# Side-chain changes in a nanobody against a Cellvibrionaceae STAS domain

The target, a STAS domain-containing protein from Cellvibrionaceae: MNAVASLEFGGDTLYVQGVVDFHSVVALLHAGNDWLRQQAPPSCQLDFSRITSCNSAATTLLLSWLRTAADVDKQVRVSALPERLRSLMDLGGLQDLVPAAG

The starting nanobody: QVQLVESGGGLVQAGGSLRLSCAASGFTTPIRSMHWYRQAPGKEREWVAAIRVRDDSTHYADSVKGRFTISRDNAKNTVYLQMNSLKPEDTAVYYCNVNVRGELGPNLSYWGQGTQVTVSS

Predicted complex (target, then binder):
Amino acid sequence: MNAVASLEFGGDTLYVQGVVDFHSVVALLHAGNDWLRQQAPPSCQLDFSRITSCNSAATTLLLSWLRTAADVDKQVRVSALPERLRSLMDLGGLQDLVPAAG
Amino acid sequence: QVQLVESGGGLVQAGGSLRLSCAASGFTTPIRSMHWYRQAPGKEREWVAAIRVRDDSTHYADSVKGRFTISRDNAKNTVYLQMNSLKPEDTAVYYCNVNVRGELGPNLSYWGQGTQVTVSS
Repeated sequence: MNAVASLEFGGDTLYVQGVVDFHSVVALLHAGNDWLRQQAPPSCQLDFSRITSCNSAATTLLLSWLRTAADVDKQVRVSALPERLRSLMDLGGLQDLVPAAG
Repeated sequence: QVQLVESGGGLVQAGGSLRLSCAASGFTTPIRSMHWYRQAPGKEREWVAAIRVRDDSTHYADSVKGRFTISRDNAKNTVYLQMNSLKPEDTAVYYCNVNVRGELGPNLSYWGQGTQVTVSS
């Protein structure tokens, strides 16, 4: 039984919750991108502490959000990045794209 | 080659002030934003303040609002942190951080070596 994937928005933080996989990723991607474009302050944070599991779809999610933030000139910090997601980024040679924790 | 050089740290009594500077040089891609972070012994690095180069808009962590001011000298690619009403809990190594647009789309970060600020009671 998997927790339903969702986003929660609080002030300057986007919280990712539940299971991030290929089934859930597209809706999360669009919702987070919309928040980054329209509502997020210029300095904001992505928080992964509430993820229960993830696979390689989460790398696509993170990269899409980071690209959108750069497109709209907003600074993103990332907190509580799951070790598995950090490992997937490292294997893809993308480790330098992960922002400092804030 | 990219260089970030922080200065202005030191020892100061509680209630005092310090002004930190960070001179950025060697960047071939325009700087998008400049930041200050800090790390106290045994704690995780925490964000303190940001200034966006495009419009000089500023943002602060709640713990420093009203006491710290970030600013920059546009001509010199230098960012400043004016720290007033300092408290012992402000004791930390302060790091300059600069963001530029990366080739893959997301921004890339560069870090200075840090400058020590010690606030005694």

The site spanned the target's helical residues L66, R67, A70, D71, D96 and L97, strand residues S43, Q75 and R77, and loop residues P42, D73 and A100. The nanobody's CDR3 lay mainly against the helices, while CDR1, CDR2 and the framework met the strands and loops. Numbering is sequential along each chain rather than by an antibody scheme.

Every structure and outcome here is a computed prediction, not a laboratory measurement. Each variant was compared with its parent, the best design up to that point.

## G105A

The binder's G105, in CDR3, only grazed the target's R67 and A70. With alanine there, predicted affinity dropped sharply. No reliable pose emerged, so the cause was unclear, though a methyl group may have disturbed the loop without offering a polar contact in return.

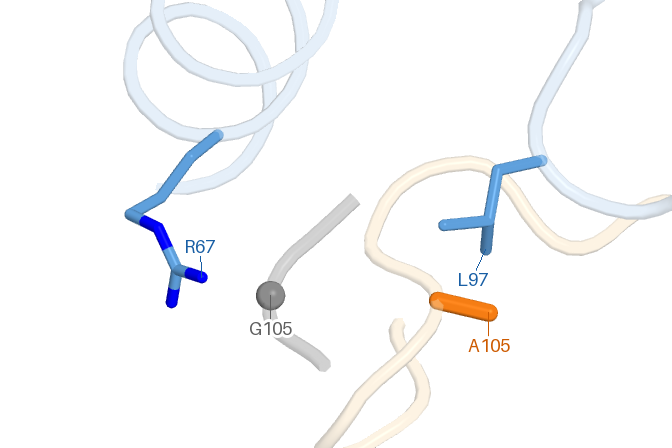
G105A laid onto the parent's pose near target R67 and L97, with the old side chain gray, the new one orange and target residues blue. Only one of the repeated predictions is pictured each time, with dashes for its possible hydrogen bonds; some don't hold up in repeat predictions, and the text doesn't count them.

## P106R

P106, in CDR3, rested against the target's L66, R67 and L97. The predicted consequence of arginine was a large loss of binding, and the binder could not be placed with confidence. The change probably sacrificed proline's rigidity and nonpolar fit while bringing positive charge near R67.

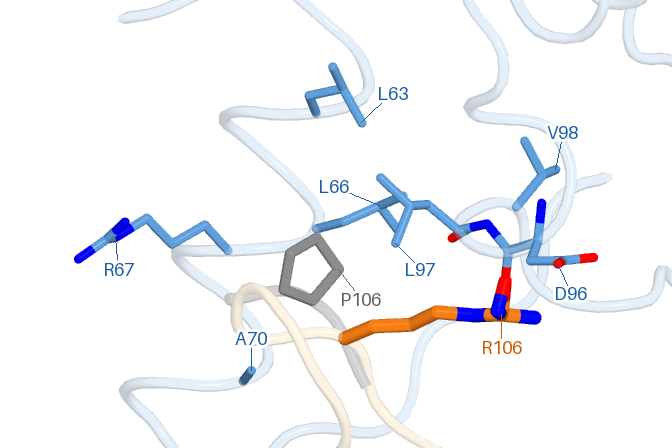
P106R with target L66, R67 and L97 among the surrounding residues.

## H59R

H59, in CDR2, lay against the target's P42 and S43. Carrying H59R, the binder was expected to attach far less firmly. The pose became uncertain, perhaps because a long, charged chain could not reproduce the fit of histidine's compact ring.

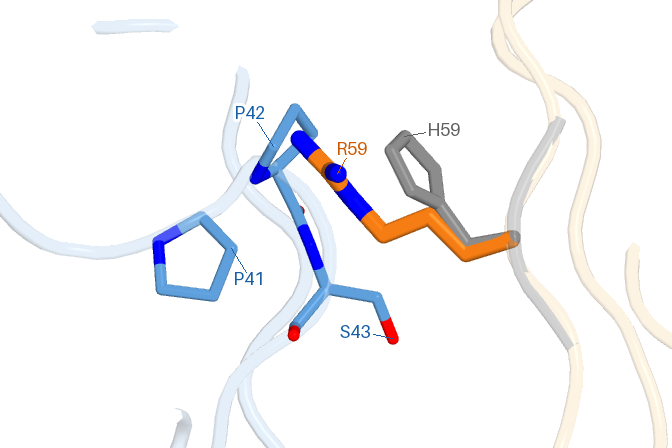
H59R laid onto the parent's pose beside target P41, P42 and S43.

## H59L

Leucine was tried at the same position facing target P42 and S43. The modelled complex was much weaker than the parent's and had no dependable pose. Nonpolar bulk of similar size apparently could not substitute for a flat, polar ring.

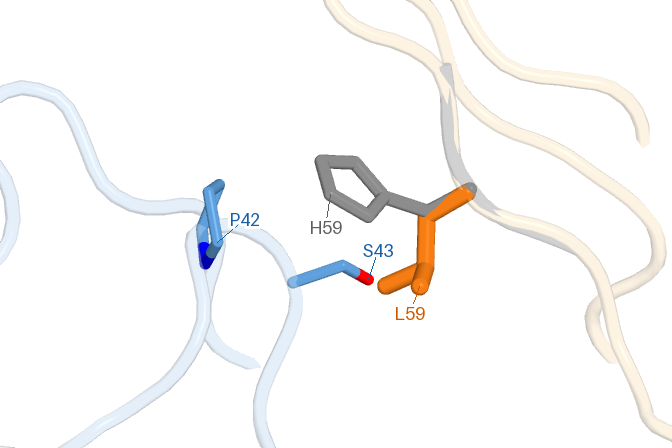
H59L laid onto the parent's pose beside target P42 and S43.

## G105R

Arginine replaced the CDR3 glycine that brushed target R67 and A70. The model expected binding to fall steeply and settled on no clear arrangement. Arginine may have been too long here, or repelled by R67.

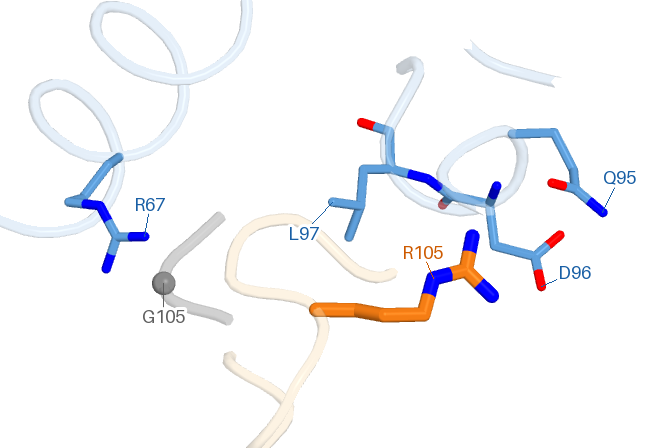
G105R laid onto the parent's pose near target R67, Q95, D96 and L97.

## L108F

L108, in CDR3, leaned on the target's D96. The phenylalanine variant's computed affinity was far lower than the parent's. Without a trustworthy pose the reason remained open, but a rigid aromatic ring may have fitted poorly beside the aspartate.

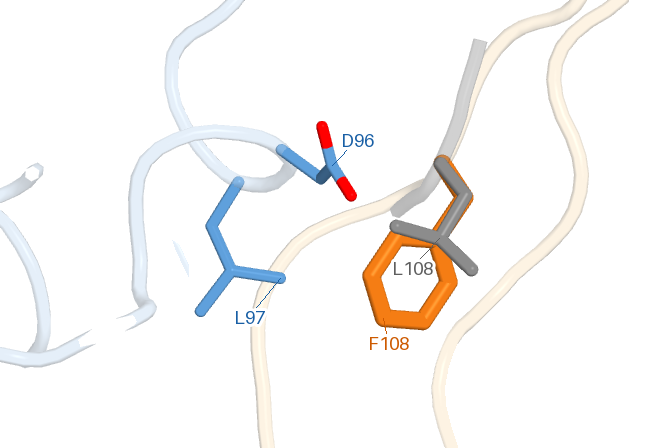
L108F laid onto the parent's pose near target D96 and L97.

## N99Y

N99, in CDR3, hydrogen-bonded to the target's Q75. As a result of N99Y, much of the predicted affinity was lost, along with any convincing pose. Tyrosine's hydroxyl reaches well beyond asparagine's amide, so the ring probably crowded Q75 instead of pairing with it.

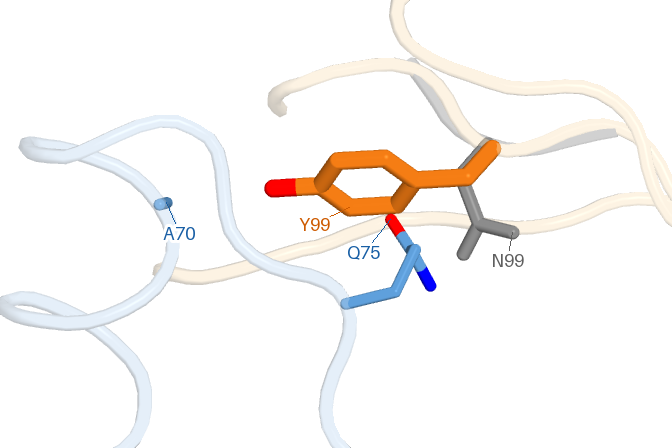
N99Y laid onto the parent's pose near target A70 and Q75.

## G105N

Asparagine took the place of G105, with its faint contact to target R67 and A70. The predicted consequence was a gain in binding, and this variant became the parent.

N105 hydrogen-bonded to the backbone of target D96 and packed against L97. A short, neutral amide plausibly suited the spot because it could donate a hydrogen bond, unlike alanine, without arginine's length or charge.

Other contacts rearranged too. The binder's Y37 and W47 gained hydrogen bonds to target Q75 and S43, respectively, and R32 settled against D73. Its R52 and L104 lost hydrogen bonds to target D73 and R67, and H59 left S43. The gain may therefore not have been purely local.

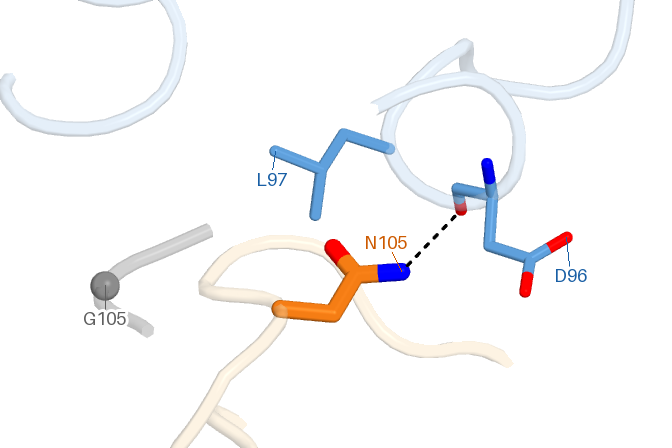
G105N beside target D96 and L97, with the old binder laid onto the new pose.

## N107Q

N107, in CDR3, skimmed the target's L66, K74, Q75, V76 and P99. Carrying N107Q, the binder was predicted to attach much more firmly, and G105N/N107Q became the parent.

Q107 hydrogen-bonded to the backbone of target L66, K74 and V76 and packed against L66, Q75 and V76. The neighboring P106 also gained packing against target R67. Glutamine's extra methylene likely brought the amide within reach of backbone groups that asparagine had only approached.

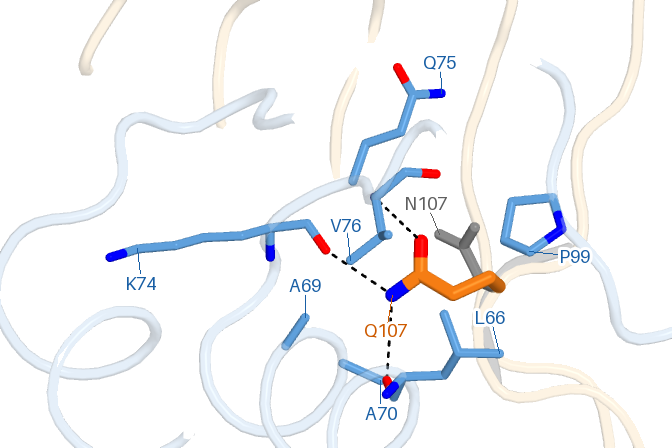
N107Q with target L66, K74, Q75 and V76 among the surrounding residues.

## H59F

In this parent, the binder's H59 hydrogen-bonded to target D12 and lay against D12 and P41. With phenylalanine, the modelled complex bound far less tightly and lacked a credible pose. An aromatic ring alone seemed insufficient, perhaps because it had no hydrogen bond to offer D12.

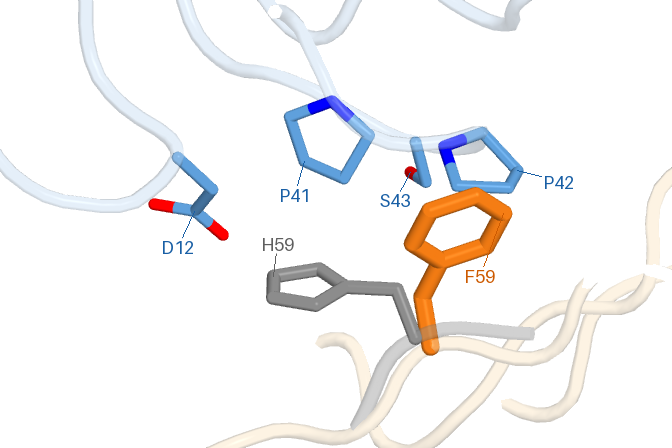
H59F laid onto the parent's pose near target D12, P41, P42 and S43.

## H35T

H35, in CDR1, both packed against and hydrogen-bonded to the target's Q75. For H35T, the model expected binding to fall substantially.

T35 kept no consistent target contact, and the pose shifted. The binder's Y37 switched from target Q75 to D12, R32 moved its packing from D73 to Q75, and W47 lost its hydrogen bond to S43. Threonine was probably too short to hold Q75 and keep the surfaces in register.

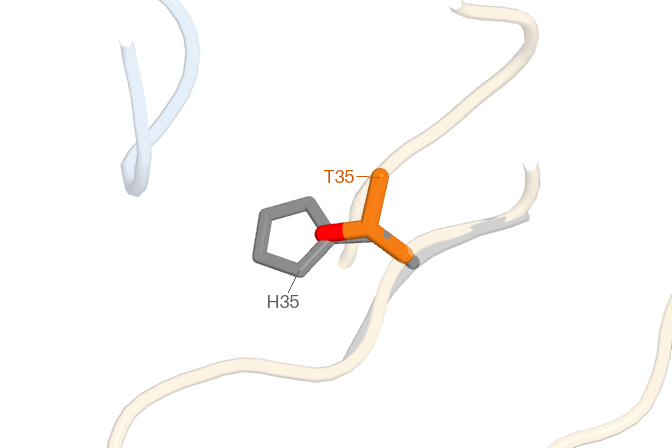
H35T with the old binder laid onto the new pose and no target residue near enough to draw.

## R54I

R54, in CDR2, formed a salt bridge with target D73, hydrogen-bonded to the D71 backbone and packed against V72 and D73. The isoleucine variant's predicted affinity was much lower than the parent's.

I54 scarcely reached D73, and the binder's H59 lost its hydrogen bond to target D12. This acidic patch appeared to need arginine's reach, charge and hydrogen-bond donors.

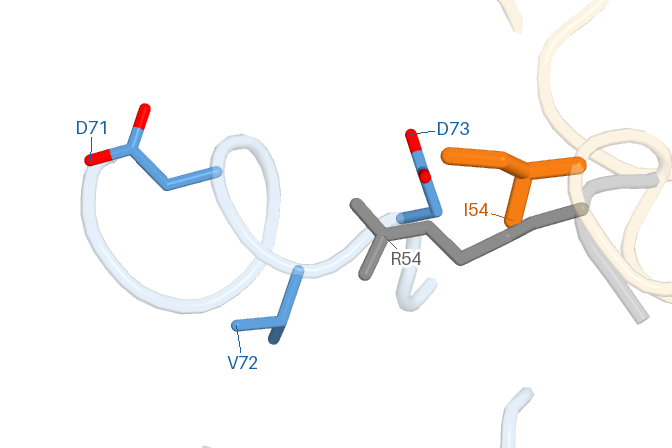
R54I beside target D71, V72 and D73.

## Q107F

The binder's Q107 bonded to the backbone of target L66, K74 and V76. As a result of Q107F, computed affinity declined steeply.

F107 packed against L66, V76 and P99 but made no hydrogen bonds, and the binder's N99 and R101 lost their packing on target Q75 and A70. Nonpolar contact apparently could not compensate for leaving backbone groups without partners.

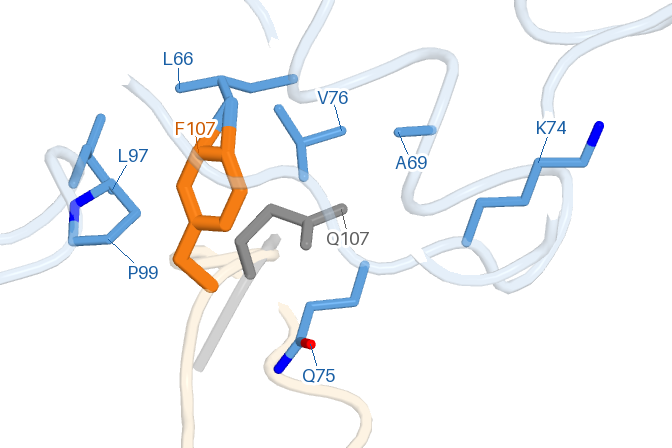
Q107F with target L66, K74, V76 and P99 among the surrounding residues.

## S33D

S33, in CDR1, made only glancing contact with target D73 and Q75 in this parent. The predicted consequence of aspartate was a loss of binding.

The binder adopted a different pose, with D33 against target P42 and hydrogen-bonded to S43. Repulsion from D73 may have driven the move, and the new contacts seemingly did not repay it.

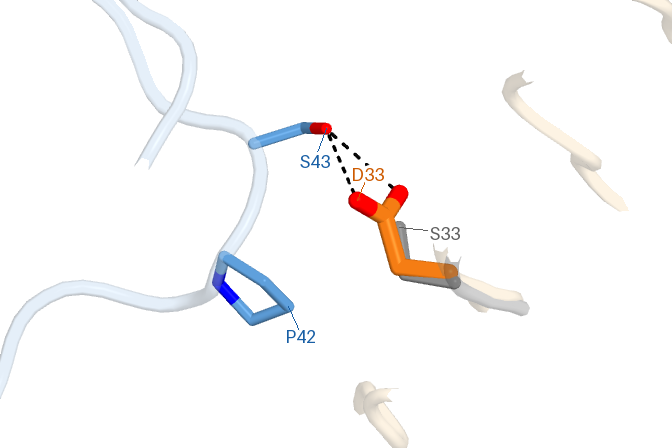
S33D near target P42 and S43, with the old binder laid onto the new pose.

## H59Y

Tyrosine replaced the CDR2 histidine that touched target D12 and P41. Carrying H59Y, the binder was expected to hold on far more weakly.

Y59 lay against P42 with no bond to D12, and the binder's R54 lost its contacts with target D71 and V72. Together, the substitutions at 59 suggested a need for histidine's particular combination of size, shape and polarity.

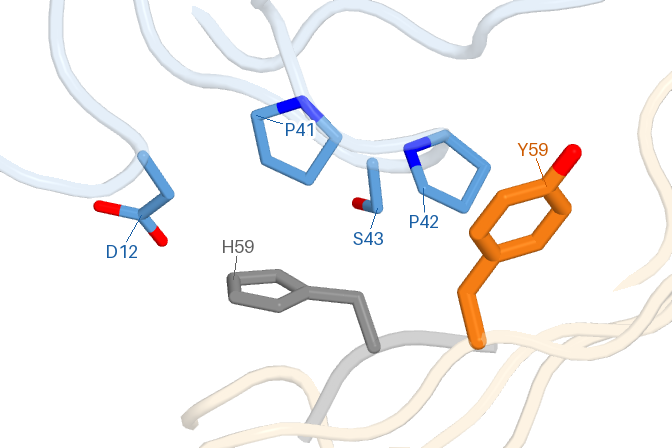
H59Y near target D12, P41, P42 and S43.

## L104A

L104, in CDR3, was only just in contact with target L97 in this parent. The modelled L104A complex bound about as tightly as the parent's, and the parent was kept. A104 likewise only brushed L97, suggesting that the leucine side chain contributed little.

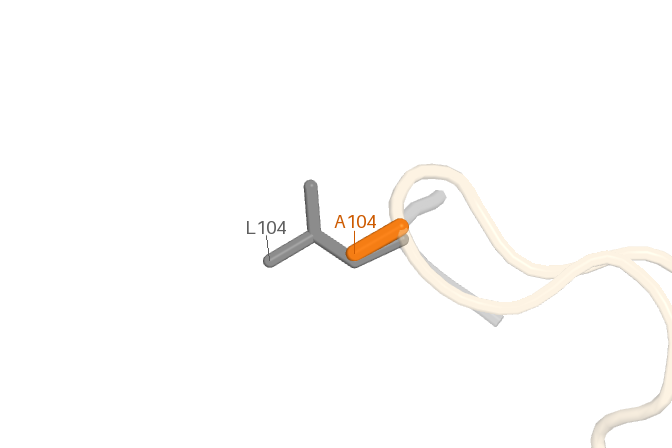
L104A, with no target residue near enough to draw.

## R101K

R101, in CDR3, formed a salt bridge with target D71 and packed against A70, close to the like-charged R67. For R101K, the model expected binding to fall.

K101 paired with target D73 instead, which the binder's R32 and R54 already engaged in the parent. Keeping the charge was seemingly not enough, perhaps because arginine's longer, flat-ended side chain better spanned A70 and D71.

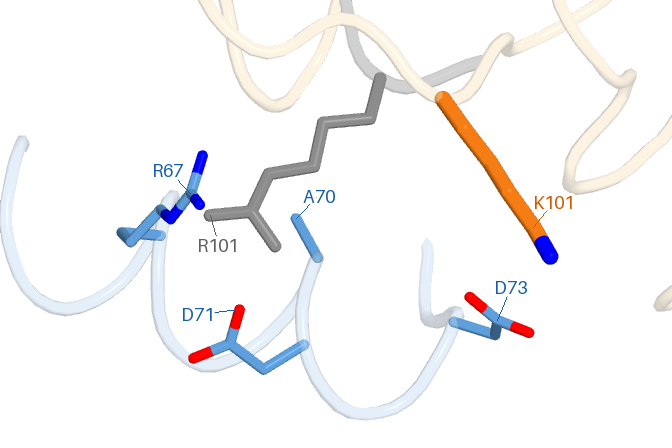
R101K near target R67, A70, D71 and D73.

## The resulting design

The best design was G105N/N107Q, with a confidently modelled interface and predicted binding far stronger than that of the starting nanobody.

Its sequence: QVQLVESGGGLVQAGGSLRLSCAASGFTTPIRSMHWYRQAPGKEREWVAAIRVRDDSTHYADSVKGRFTISRDNAKNTVYLQMNSLKPEDTAVYYCNVNVRGELNPQLSYWGQGTQVTVSS

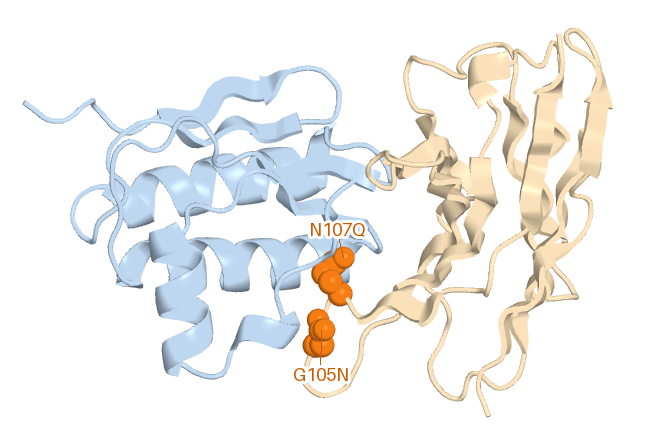
The final complex, with the target pale blue, the binder pale orange and the side chains changed by G105N/N107Q as orange spheres.

## What this target wants from a binder

The predictions favored neutral amides of the right length in CDR3: asparagine at binder position 105 for the target's D96 backbone, and glutamine at 107 for the backbone of L66, K74 and V76. Between them, proline at 106 suited target L66 and R67.

At the target's acidic D71 and D73, they favored arginine at binder positions 54 and 101, supported by R32. Around target Q75, they favored keeping the binder's H35 and N99, joined by Y37 and N97. Histidine was preferred at 59, facing target D12 and P41, while framework W47 covered target S43, R77 and G102. Position 104 tolerated trimming to alanine.

The changes to avoid, by these predictions, were larger aromatic rings at 59, 99, 107 or 108, arginine at 59, 105 or 106, leucine at 59, alanine at 105, aspartate at 33, and shorter side chains at 35, 54 or 101. Well-placed polar groups were favored over added bulk.